# Minibinder swaps against a four-helix bundle copper-binding protein

The target was a four-helix bundle copper-binding protein from Halosegnis sp. DT85, possibly a single domain of it.

Target sequence: MTQPRQQAGGYGTIGPMEQQQGTVTGQGFPAPGPDITLEEAISEEMRVVLHDFVESANVAEWCADRCLDEQGMAECARLCRDVADIARLNVELLARDSAFGAELAEVFVVAAEAAARECARHPTKHCQECAEVLPRAARATRKMLASFEQGGQIQPGQGIGQF

Starting binder sequence: MSVPEKIARIILRELHRGLKPYAPENKKGFEIFERIFSLRDFKREYRNNPEFKKFIDEAYEKFIKKNDYLERLFEIFLRLLKKAL

All structures and binding changes described here were predicted by computer, not measured in the lab.

## 1. P4→G

The P4→G mutant was predicted to bind worse than the starting design, which remained the current lead. In the binder's first helix, P4 had rested against target F100, whereas glycine only grazed it. Binder I7 picked up contact with F100, and binder L85 with target F163, but this apparently did not make up for losing proline's rigid, nonpolar ring.

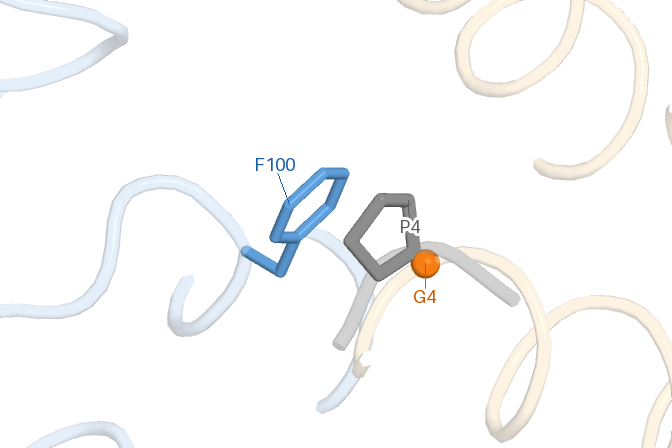
P4→G beside target F100, with the old side chain in gray, the new one in orange and target residues in blue. Only one of the repeated predictions is pictured each time, with dashes for its possible hydrogen bonds; a bond that most other predictions lack is treated as absent in the text.

## 2. I10→T/R72→Y

With I10→T/R72→Y, predicted binding was greatly reduced, and the pair was dropped. I10, in helix 1, had packed against target I86. R72, in helix 5, had lain against target V110 and formed a salt bridge with E113, though near the like-charged R142. The mutant could not be placed reliably on the target. Either the lost hydrophobic bulk or the lost charge could have mattered.

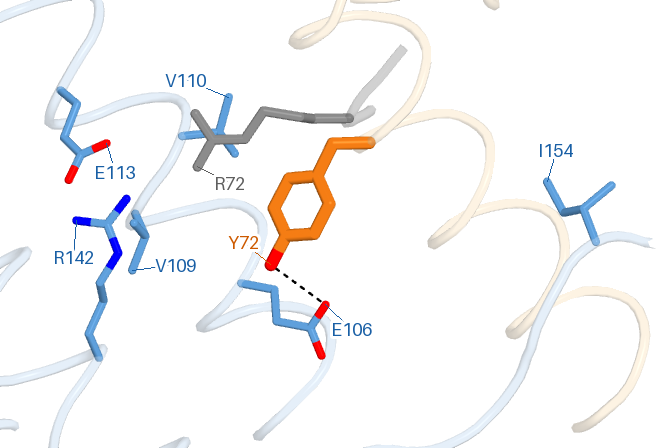
R72→Y with target V110, E113 and R142.

## 3. Y60→P

Y60→P was expected to reduce affinity sharply and was not kept. The helix 4 tyrosine had covered target I160, while proline made no lasting contact. Binder I56 now reached I160, but binder L78 lost target F163. Proline lacks a backbone NH, so it may have distorted the helix besides removing an aromatic surface.

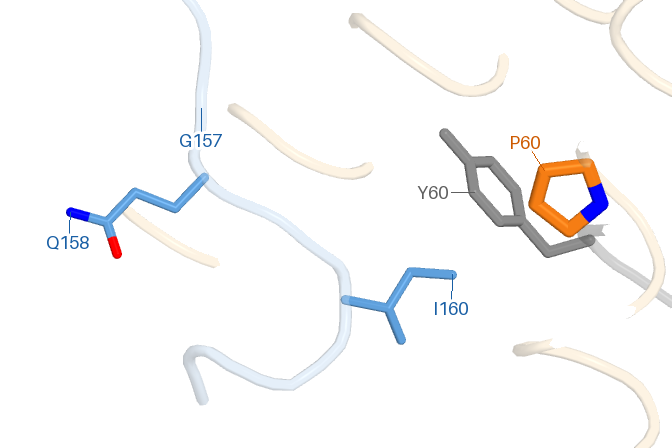
Y60→P with target G157, Q158 and I160.

## 4. E14→N

Predicted binding was reduced by E14→N, so the current lead stood. In helix 1, E14 had formed a salt bridge with target R78 while sitting close to the acidic D82. Asparagine removed both the attraction and the repulsion, and only brushed D82. This short polar side chain seemingly offered too little in return for the salt bridge.

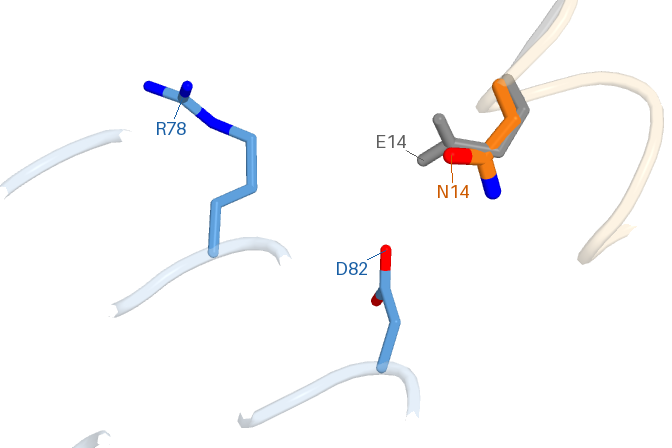
E14→N with target R78 and D82.

## 5. P4→E

The P4→E mutant was predicted to bind far worse and was discarded. Where proline had met target F100 near the start of helix 1, no dependable bound arrangement emerged. A carboxylate is a poor partner for the face of an aromatic ring. Together with the glycine result, this suggested that the position benefits from a compact nonpolar side chain.

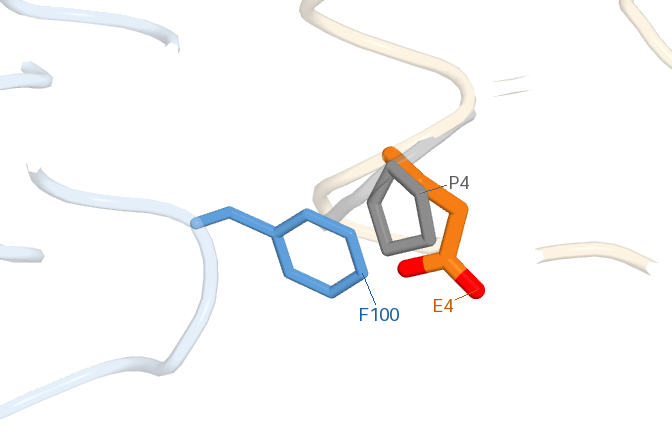
P4→E beside target F100.

## 6. I76→H

I76→H greatly reduced predicted binding and was not carried forward. I76, in helix 5, had packed against target E106 and V107. The mutant's position on the target was too uncertain to assign contacts. A flat, polar imidazole probably fitted poorly where a branched hydrocarbon had met the valine.

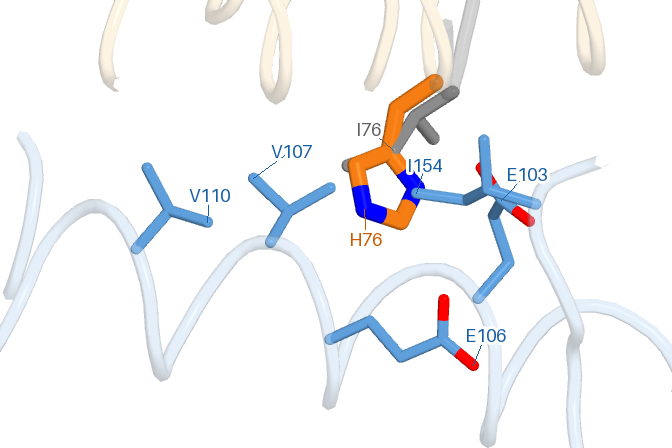
I76→H with target E103, E106, V107 and V110.

## 7. I7→M/K83→W

For I7→M/K83→W, a large drop in affinity was expected, and the current lead was retained. I7, in helix 1, had touched target L104. K83, late in helix 5, had lain along target F100 and E103, formed a salt bridge with E103 and hydrogen-bonded to the A99 backbone. No trustworthy complex was obtained. Tryptophan cannot form that salt bridge and methionine is more flexible than isoleucine, but their effects could not be separated.

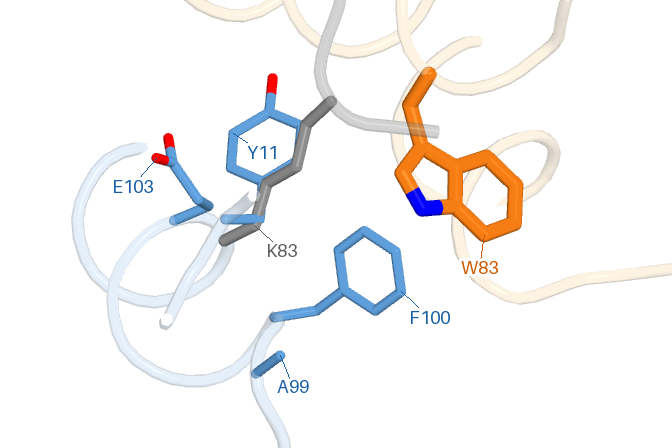
K83→W with target A99, F100 and E103.

## 8. R79→Y

R79→Y was predicted to weaken binding substantially and was set aside. The helix 5 arginine had formed a salt bridge with target E106, and the mutant had no well-defined binding position. Losing a positive charge beside this acidic stretch of target helix was a plausible cause, although tyrosine's bulk may also have contributed.

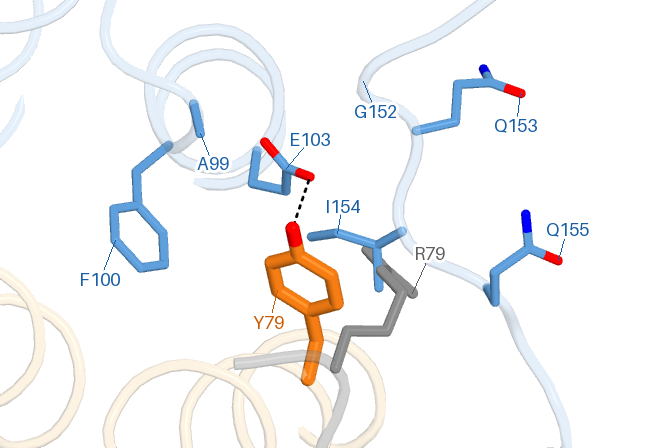
R79→Y with target F100, E103 and I154.

## 9. E14→L

E14→L was expected to enhance affinity greatly, and this mutant became the current lead. Leucine gave up the helix 1 salt bridge to target R78 but packed against target D82 without repelling it. Binder R17 gained a salt bridge with D82 and lost its unfavorable approach to R78, while binder I7 gained contact with target F100.

Asparagine had also removed the charge, yet lowered predicted binding. The benefit therefore probably involved leucine's nonpolar packing and strong helix preference, along with the changes around it.

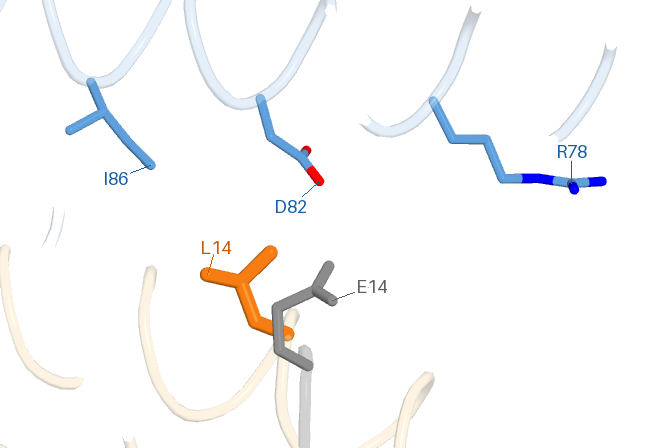
E14→L with target R78, D82 and I86.

## 10. V3→F

The V3→F mutant was predicted to bind much worse than the current lead and was not kept. At the start of helix 1, valine had touched target L93 and F100. Phenylalanine kept L93 but lay against R96 instead of F100, and binder R17 again came close to target R78. The large ring may have been unable to settle into the space valine had used.

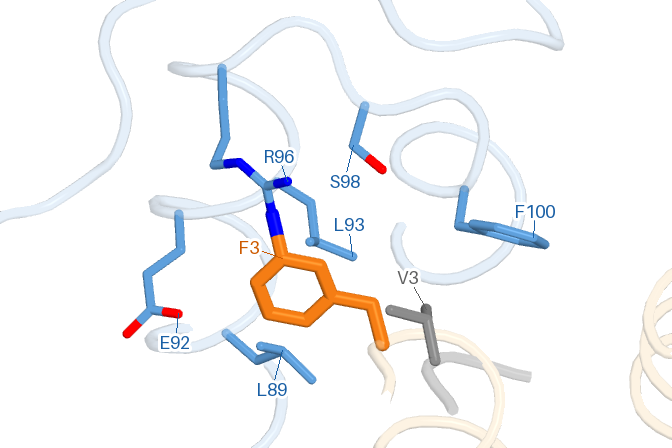
V3→F with target L93, R96 and F100.

## 11. L81→I

Predicted binding was improved by L81→I, which joined L14 in the current lead. Both side chains packed against target F163 from helix 5, and the only change elsewhere was the return of the like-charge approach between binder R17 and target R78. The contacts did not explain the gain, though isoleucine's different branching may have fitted the ring better.

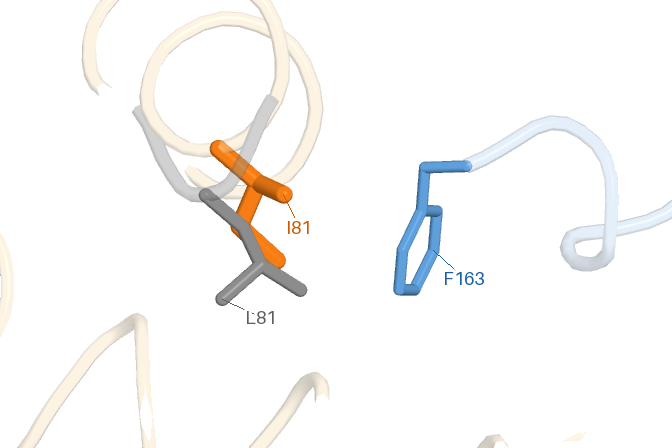
L81→I beside target F163.

## 12. V3→E/R47→K

The V3→E/R47→K mutant was predicted to bind better, and both swaps entered the current lead. In helix 1, E3 kept valine's contact with target L93 and gave up F100, while adding a salt bridge to R96 and a hydrogen bond to S98. In helix 3, R47 had only skimmed target F163, and lysine made no consistent contact. Binder R72 also gained target I154.

Glutamate's hydrocarbon stem and charged tip appeared to suit this boundary between nonpolar and polar surface. Neither swap was tested alone, however, so the gain belonged to the pair.

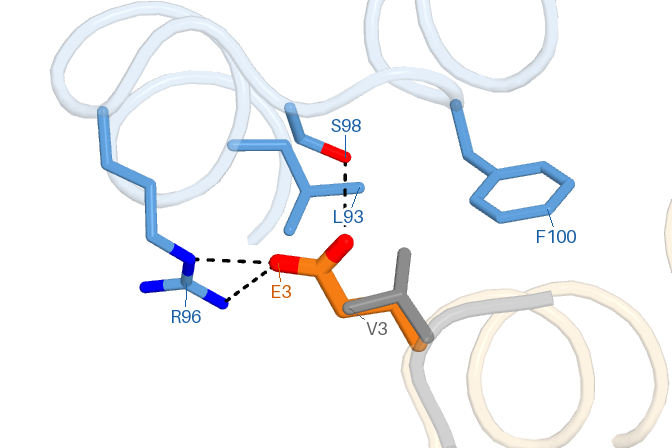
V3→E with target L93, R96, S98 and F100.

## 13. R72→Y

On its own, R72→Y was expected to reduce affinity, leaving the current lead in place. Tyrosine kept the helix 5 contact with target V110 and reached P156, but lost I154 and the E113 salt bridge. Binder E75 also lost I154. These losses apparently outweighed any relief from repulsion by target R142. The swap may thus have contributed to the outcome of mutant 2, although that was built on a different background.

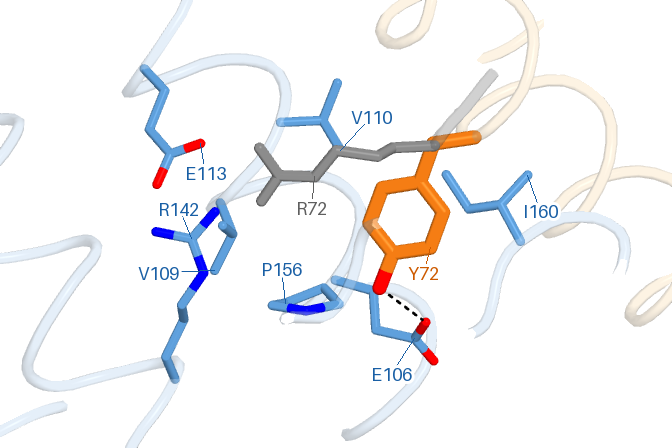
R72→Y with target V110, E113, R142 and P156.

## 14. L14→H

Predicted binding was reduced with L14→H, so leucine stayed in helix 1. Histidine still packed against target D82 and added a hydrogen bond to it. Binder R79 gained target G157, and binder K82 gained Q162 and F163. However, binder R13 lost its salt bridge with target D85, and binder R72 and E75 lost I154. Given the glutamate and asparagine results, the position seemed to favor nonpolar packing over polar bonding.

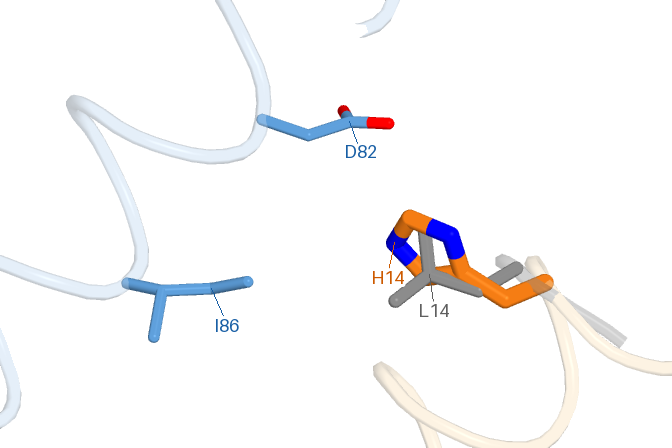
L14→H with target D82 and I86.

## 15. E75→A

E75→A left predicted binding essentially unchanged and was not adopted. The helix 5 glutamate had lain against target I154 and P156, whereas alanine had no persistent contact. Binder R72 lost I154 as well. These loop contacts probably contributed little, or alanine's helix preference offset their loss.

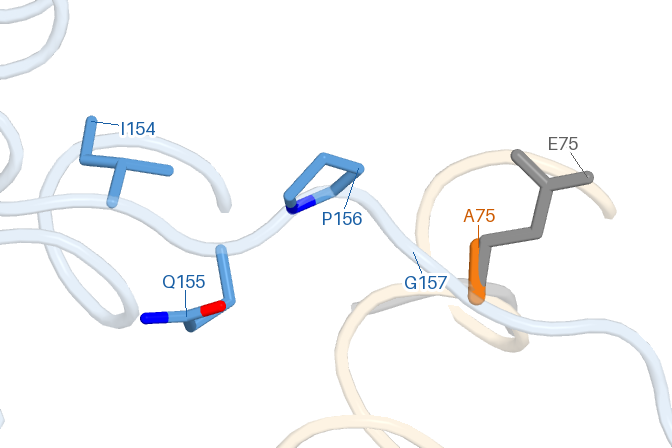
E75→A with target I154, Q155 and P156.

## 16. L78→I

The L78→I mutant was predicted to bind about as well as the current lead, which was retained. From helix 5, isoleucine packed against target I160 and F163 just as leucine had, suggesting that either shape suited this patch. Binder R72 and E75 again lost target I154, with no evident net cost.

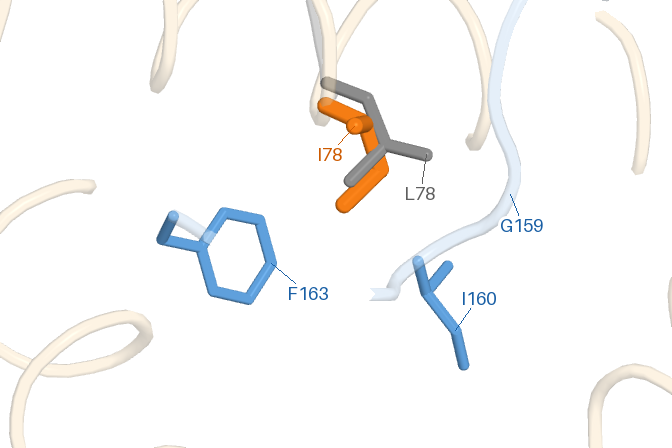
L78→I with target G159, I160 and F163.

## The final design

The best design overall was mutant 12, carrying V3→E/E14→L/R47→K/L81→I. It was predicted to bind far better than the starting design, with a confidently modelled interface.

Final binder sequence: MSEPEKIARIILRLLHRGLKPYAPENKKGFEIFERIFSLRDFKREYKNNPEFKKFIDEAYEKFIKKNDYLERLFEIFLRLIKKAL

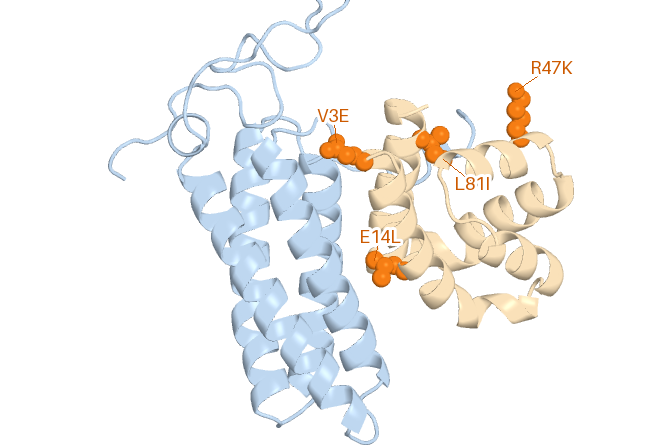
The final complex, with the target in pale blue, the binder in pale orange and the side chains changed from the start as orange spheres.

## What the predictions favor on this target

The modelled interface rested on nonpolar packing. From binder helix 1, P4 and I7 met target F100, I7 also covered L93 and L104, I10 met I86, and I11 met V107. From helix 5, Y69, L73, I76 and L80 lined the target surface formed by F100, V107, V110 and A114. Binder F42, Y46, I56, Y60, F74, L78 and I81 gathered around I160 and F163 at the target's C-terminus. Many of these positions were never varied, so their roles were inferred from structure alone.

The predictions favored proline at binder position 4, a branched hydrophobe at 76 and keeping tyrosine at 60. They preferred isoleucine at 81, accepted leucine or isoleucine at 78, and tolerated alanine at 75. The largest predicted gain came from leucine at 14, even though it faced the acidic target D82.

Around this packing, the favored design matched the target's charges. Binder R13 and R17 paired with target D82, R13 also with D85, R72 with E113, R79 with E106 and K83 with E103. Binder E3 paired with target R96, although its benefit was only seen alongside K47.

The predictions argued against phenylalanine at 3, glycine or glutamate at 4, the polar residues tried at 14 and 76, proline at 60, and tyrosine in place of R72 or R79. The pairs I10→T/R72→Y and I7→M/K83→W were also strongly disfavored.